Interviewer: What surface does this binder cover on its target, a GIY-YIG domain-containing protein from Gammaproteobacteria?

Designer: A largely helical patch, with aromatic and small nonpolar side chains in the middle and charged ones around the rim. Every structure and binding outcome here comes from computation rather than measurement.

Interviewer: The target sequence is: MDYEHLQALFEKEFEEIAERFKCFNLSIEQARASNEECIWHPGVYIWVHKKDGVLRVGRSLSNSRKRALEHINADTGGQMRAYGKDETTSLYLFNVRDRDQYHWVAALEIYFENMLRPKIKAGRLG

The starting minibinder, 67 residues long, is: GREYARLLRRLAELVRDLDGFPPAIRSAWRRIYDYLANVDMDDPEEAEEAAAILRSFVAYLERRRAQ

Folding the sequences together gives this model.
Amino acid sequence: MDYEHLQALFEKEFEEIAERFKCFNLSIEQARASNEECIWHPGVYIWVHKKDGVLRVGRSLSNSRKRALEHINADTGGQMRAYGKDETTSLYLFNVRDRDQYHWVAALEIYFENMLRPKIKAGRLG
Amino acid sequence: GREYARLLRRLAELVRDLDGFPPAIRSAWRRIYDYLANVDMDDPEEAEEAAAILRSFVAYLERRRAQ
């Protein structure tokens, strides 16, 4: 699943609120180093690997980028550390511009988890 | 506790006319409802996060209704 296709699906499903989000397509290096506006906002994160597809979907109600990187550092699922060293791994973020709109983040995470069926399932979703 | 139950009652009131809402808001309600139905309220961290999400959605719907 590439970023442009996923973004189009998001914009179609959530048309009325899509502009409330700042969306990112990041390499591993960019995920660690970027200082772009809104990158540290609440949001949904998606780890994607070129060969293995969607690895993990999750959310943070405080900092989606930080939470996503914690999975690399903690080796979530026993695999995420290795994916974090692979240059073909990308991080997508769908962050809310308004930091207190948690409900959109929660709704979007569930939508992506169900649609994308990640290899490493989110614990809160079972 | 008491805040969570109050917020659930208020949410139920706010979504009585859900058919009048844009598709994205109805989609968000469906997802949030499923999430709330599966929260382990005995886990303090899950309960606190659920309350934050619920509070956020109720506040949004209140602001929308006031416009």

How do they meet?

Designer: Mainly through the binder's second and third helices. The second lies against target W104, A107 and I110, and the third against target L61, Y102, H103 and A106. Binder R31 and E49 form salt bridges with target E13 and R59, respectively. Each variant is compared with its parent, the best design so far.

Interviewer: What happens with R31Y and F57R?

Designer: Predicted affinity decreases. In the parent, R31 pairs with target E13 and F57 rests against target H103. The mutations remove one charge and introduce another at a packing site. Either could hurt, but the variant has no reliable pose to inspect.

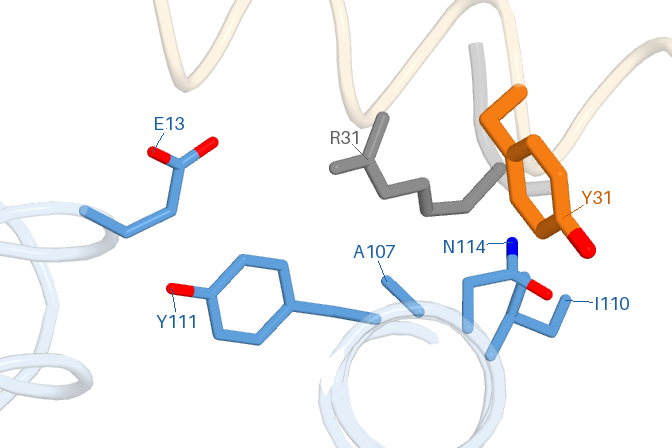
R31Y overlaid on the parent's pose near target E13, A107 and I110, with the old side chain gray, the new one orange and target residues blue. Only one of the repeated predictions is pictured each time, with dashes for its possible hydrogen bonds; a bond that most other predictions lack is treated as absent in the text.

Interviewer: And P23S with I53S?

Designer: That variant is predicted to bind far worse. Binder P23 only grazes target E16, whereas I53 nestles against target L61 and A106. The new arrangement is uncertain, but a small polar serine plausibly leaves that nonpolar site underfilled.

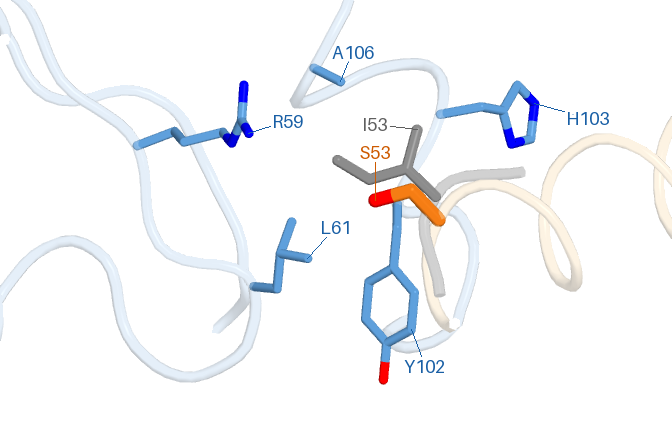
I53S overlaid on the parent's pose, near target L61 and A106.

Interviewer: How about E49Q with Y60L?

Designer: Predicted affinity decreases. Glutamine cannot keep the salt bridge to target R59, and leucine lacks the ring that lies against target H103 and W104. Both losses may matter, though the new contacts are unresolved.

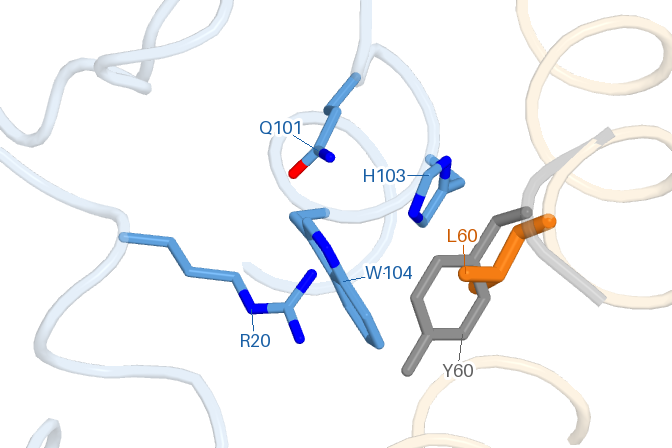
Y60L beside target H103 and W104.

Interviewer: What do I25V and Y60F do?

Designer: Predicted affinity increases greatly, and this becomes the parent. Binder V25 packs against target W104, which I25 hardly reached, and F60 keeps the contacts with target H103 and W104. Binder I32 also shifts from target H103 to A106, A107 and I110. The helix may seat better, but neither mutation can take sole credit.

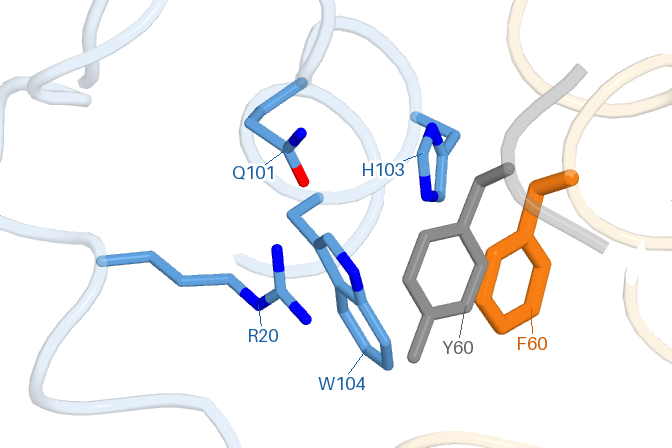
Y60F with target R20, Q101, H103 and W104.

Interviewer: What about F21M with A24Q?

Designer: It is predicted to bind much worse. Binder position 21, in a loop, has no stable target contact before or after, and position 24 only brushes target E13 in both. The contacts don't explain this loss.

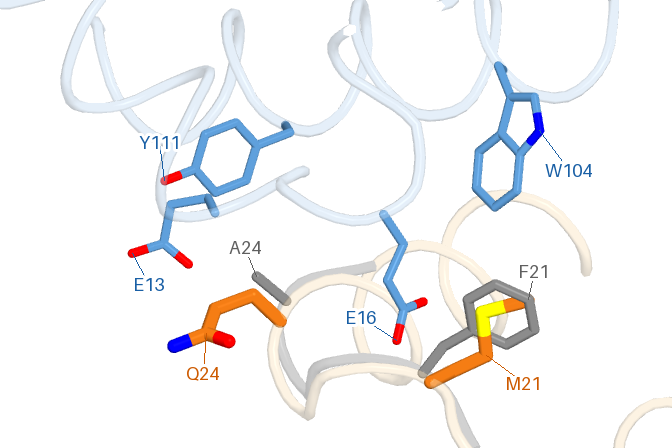
A24Q and F21M with target E13, E16, W104 and Y111.

Interviewer: And E49R with I53F?

Designer: Predicted affinity decreases sharply. No dependable pose emerges, but arginine would face target R59 with a like charge, and phenylalanine may crowd the spot by target L61 and A106 where isoleucine fits.

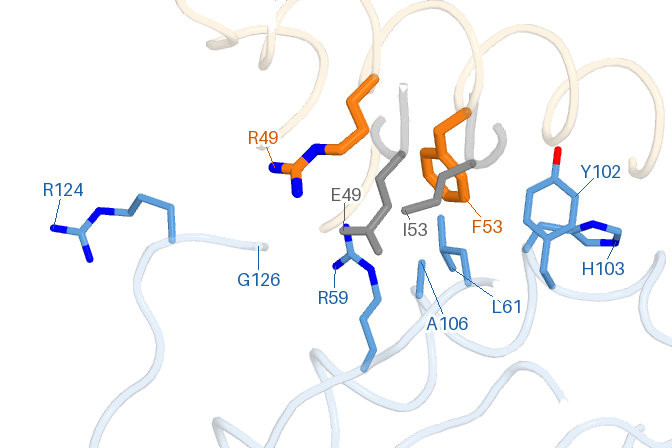
I53F and E49R near target R59, L61 and A106.

Interviewer: How does A28E with F60L fare?

Designer: Far worse, in predicted binding. Binder A28 just reaches target A107, so glutamate would bring a charge toward nonpolar surface, while leucine removes the ring against target H103 and W104. Both explanations are inferred from the parent, since the variant's placement is unclear.

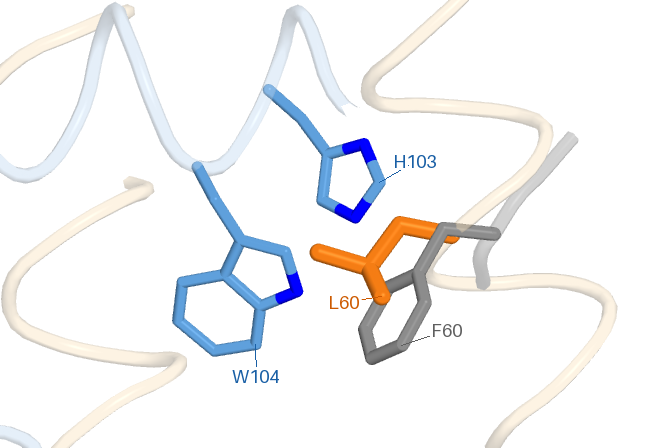
F60L overlaid on the parent's pose, beside target H103 and W104.

Interviewer: What comes of I53L with F60H?

Designer: A large decrease in predicted affinity, with no trustworthy pose. Leucine presents different branching to target L61 and A106, and histidine offers target H103 and W104 a smaller, more polar ring. Their effects can't be separated.

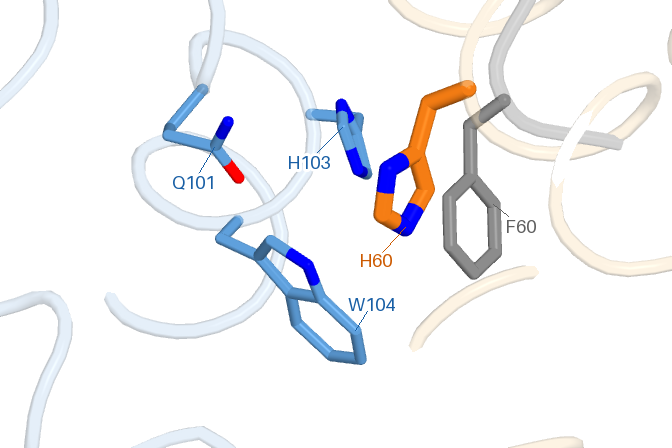
F60H overlaid on the parent's pose, near target Q101, H103 and W104.

Interviewer: And I53R alone?

Designer: It is predicted to bind far worse. The binder can't be placed reliably, probably because a long, charged side chain is a poor replacement for isoleucine against nonpolar target L61 and A106.

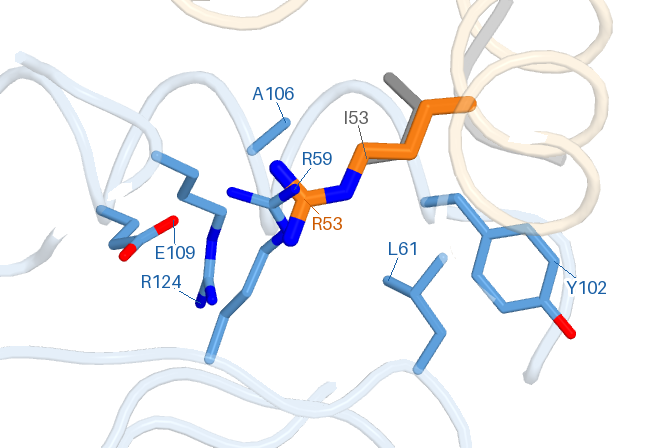
I53R overlaid on the parent's pose, near target R59, L61 and A106.

Interviewer: What does F60I do?

Designer: Predicted affinity decreases steeply. Isoleucine is still hydrophobic, so that property alone seems insufficient. Its contacts are uncertain, but target H103 and W104 appear to prefer phenylalanine's broad, flat face.

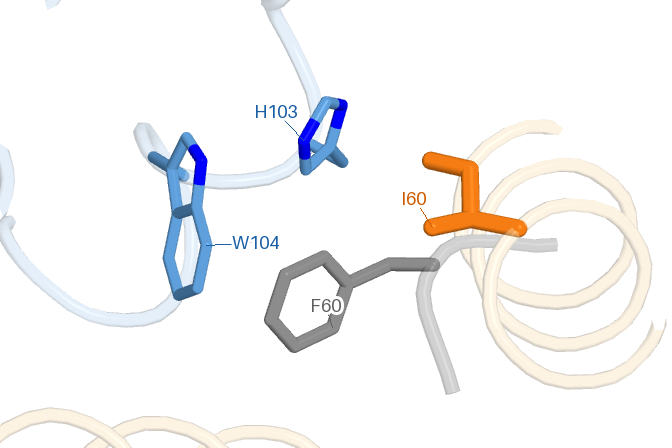
F60I beside target H103 and W104.

Interviewer: And E49K?

Designer: This variant is predicted to bind much worse. Reversing the charge gives up the salt bridge to target R59 and probably adds repulsion, though there is no firm pose to confirm it.

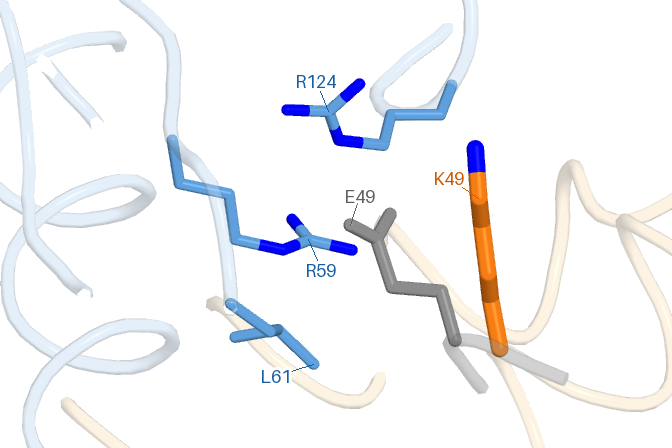
E49K overlaid on the parent's pose, near target R59, L61 and R124.

Interviewer: What about I32L with Y35R?

Designer: Predicted affinity increases, and both mutations carry forward. Binder L32 keeps target A106 and I110 but loses A107. Position 35 trades a hydrogen bond to target R59 and packing against R124 for contact with target I110 and a salt bridge to E113. Binder P22 also picks up target F14, E15 and I17. Any of these changes could contribute.

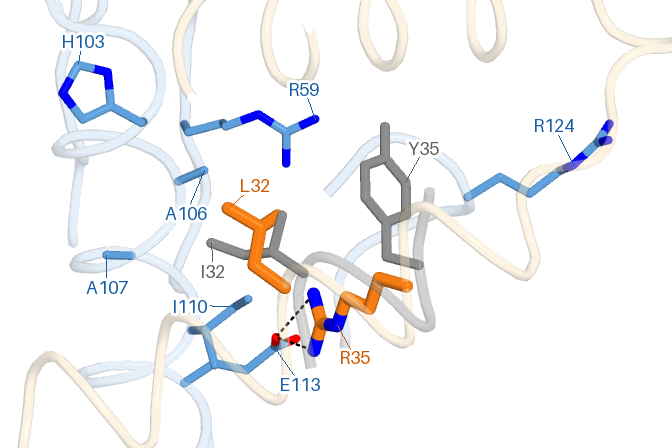
Y35R and I32L among target R59, A106, I110 and E113.

Interviewer: How does A24K with I53L do?

Designer: It is predicted to bind far worse, and its pose is unsettled. Binder A24 now sits against target E13 and Y111, where lysine may not fit. I53L has appeared in two heavy losses, suggesting that target L61 and A106 favor isoleucine's shape, although neither variant isolates it.

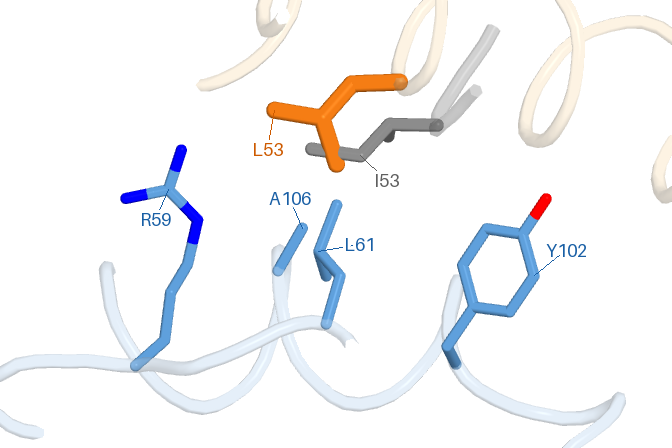
I53L near target L61, Y102 and A106.

Interviewer: And A28F with R35K?

Designer: Predicted affinity decreases greatly. Binder position 28 leaves target A107 and I110 for Y111, while K35 touches target I110 and L125 without bridging to E113. Binder F21 and P22 lose contacts too, and new ones, including binder R64 with target E16, evidently don't compensate. The bulky ring may push the helix out of place.

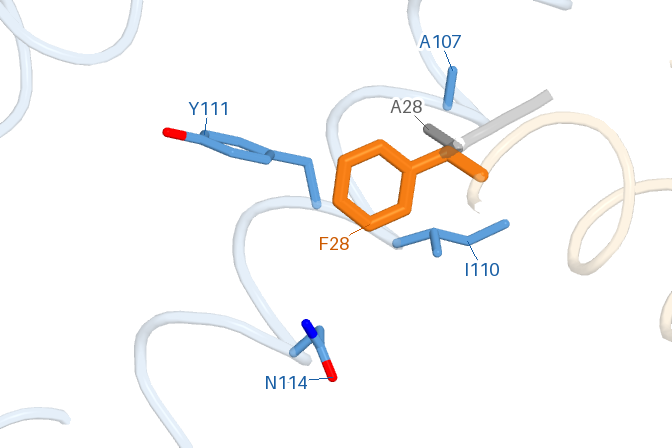
A28F with target A107, I110, Y111 and N114.

Interviewer: What happens with W29L?

Designer: It is predicted to bind better and becomes the parent. The tryptophan hydrogen-bonds to the backbone of target H103 and touches H103, W104 and A107, whereas leucine keeps only W104. However, binder F21 and V25 gain target I17, and binder L32 gains target H103, even as binder P22 and A28 shed contacts. A smaller side chain may let its neighbors settle closer.

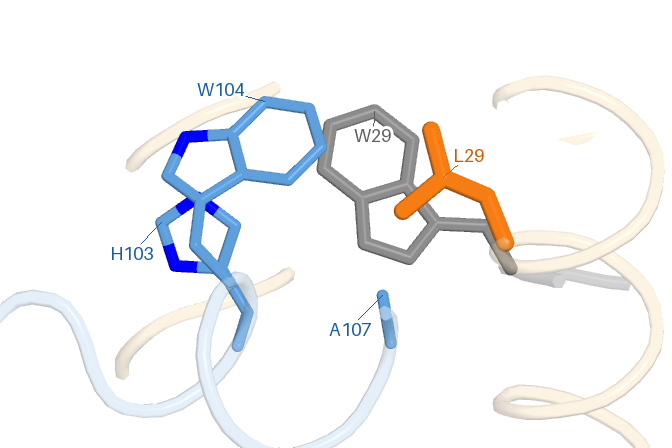
W29L beside target H103, W104 and A107.

Interviewer: And R35F?

Designer: Predicted affinity is essentially unchanged, so the parent stays. Phenylalanine loses the salt bridge to target E113 and only skims I110 and L125, which suggests that arginine's contacts there bring little net benefit.

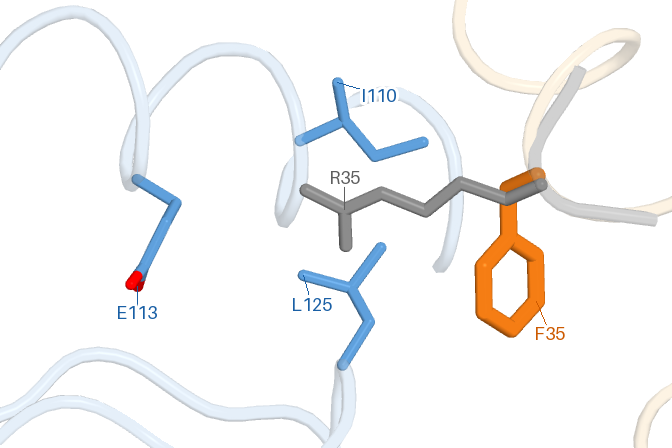
R35F near target I110, E113 and L125.

Interviewer: What about P22S with F60Y?

Designer: The pair is predicted to bind worse. Binder P22 touches target E15, while serine merely grazes target E13. Y60 still meets target H103 and W104, but binder F21 and V25 lose target I17, and binder R31 loses target N114. A looser loop or the restored hydroxyl could be responsible.

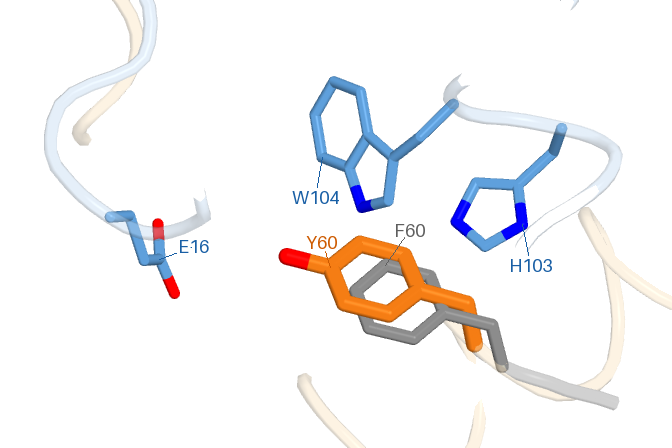
F60Y with target E16, H103 and W104.

Interviewer: And P22W with I53F?

Designer: Predicted affinity decreases sharply. Large rings replace the proline against target E15 and the isoleucine against target L61 and A106. Crowding is plausible, though no credible pose shows it.

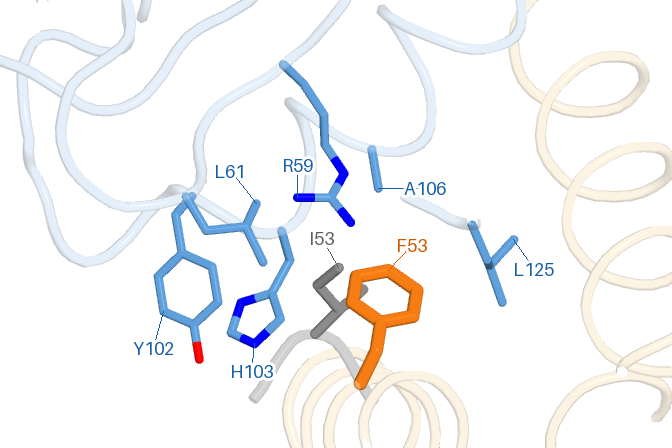
I53F among target L61, Y102, H103 and A106.

Interviewer: What does R35Y do?

Designer: Predicted binding stays about level, and R35 is kept. Tyrosine leans on target R124 instead of I110, L125 and E113, while binder D43 loses its salt bridge to target R124 and binder R31 loses target N114. This neutral reversal hints that I32L drove the earlier paired gain, though the parent has changed since.

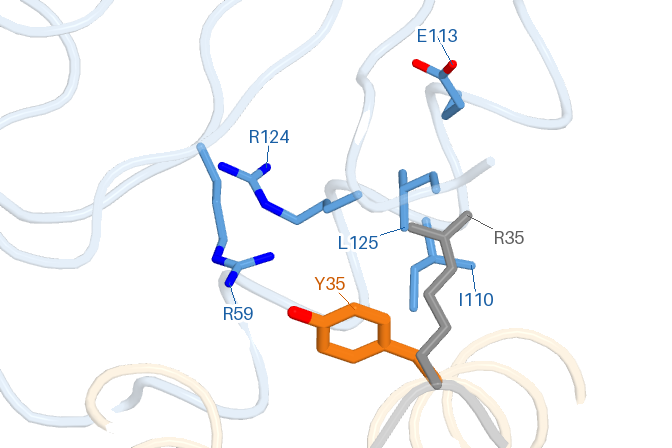
R35Y near target I110, E113, R124 and L125.

Interviewer: Which design comes out best overall?

Designer: The one carrying I25V, W29L, I32L, Y35R and Y60F. It is predicted to bind far better than the start, with a confidently modelled interface.

Its sequence is: GREYARLLRRLAELVRDLDGFPPAVRSALRRLYDRLANVDMDDPEEAEEAAAILRSFVAFLERRRAQ

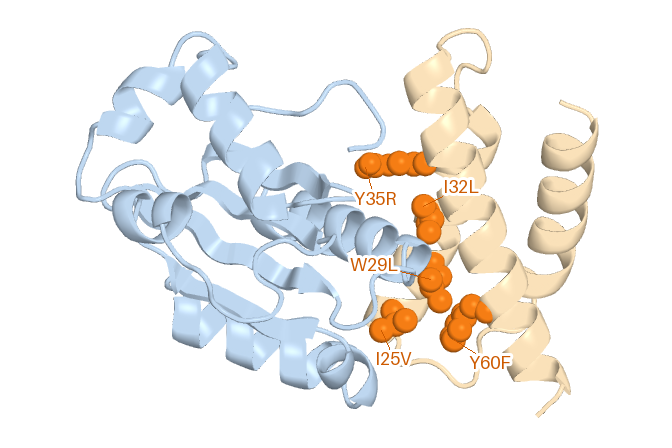
The whole final complex, with the target pale blue, the binder pale orange and side chains that differ from the start as orange spheres.

Interviewer: So what does this target want from a binder?

Designer: On the binder's third helix, the predictions favor an acid at 49 facing target R59, isoleucine at 53 against target L61 and A106, and phenylalanine at 60 over target H103 and W104. Binder S56 also hydrogen-bonds to the target backbone at D100, Y102 and H103, though no variant tests it.

On the second helix, they favor modest nonpolar side chains: valine at 25 and leucine at 29 by target W104, and leucine at 32 over target A106, A107 and I110. Of those, only W29L is isolated. Binder position 35 accepts arginine, phenylalanine or tyrosine about equally.

The predictions argue against positive charge at binder 49 or 53, and against swapping the ring at 60 for a branched side chain. From paired mutations, and so less certainly, they also discourage reshaping 53, enlarging the alanines at 24 and 28, or replacing the loop proline at 22.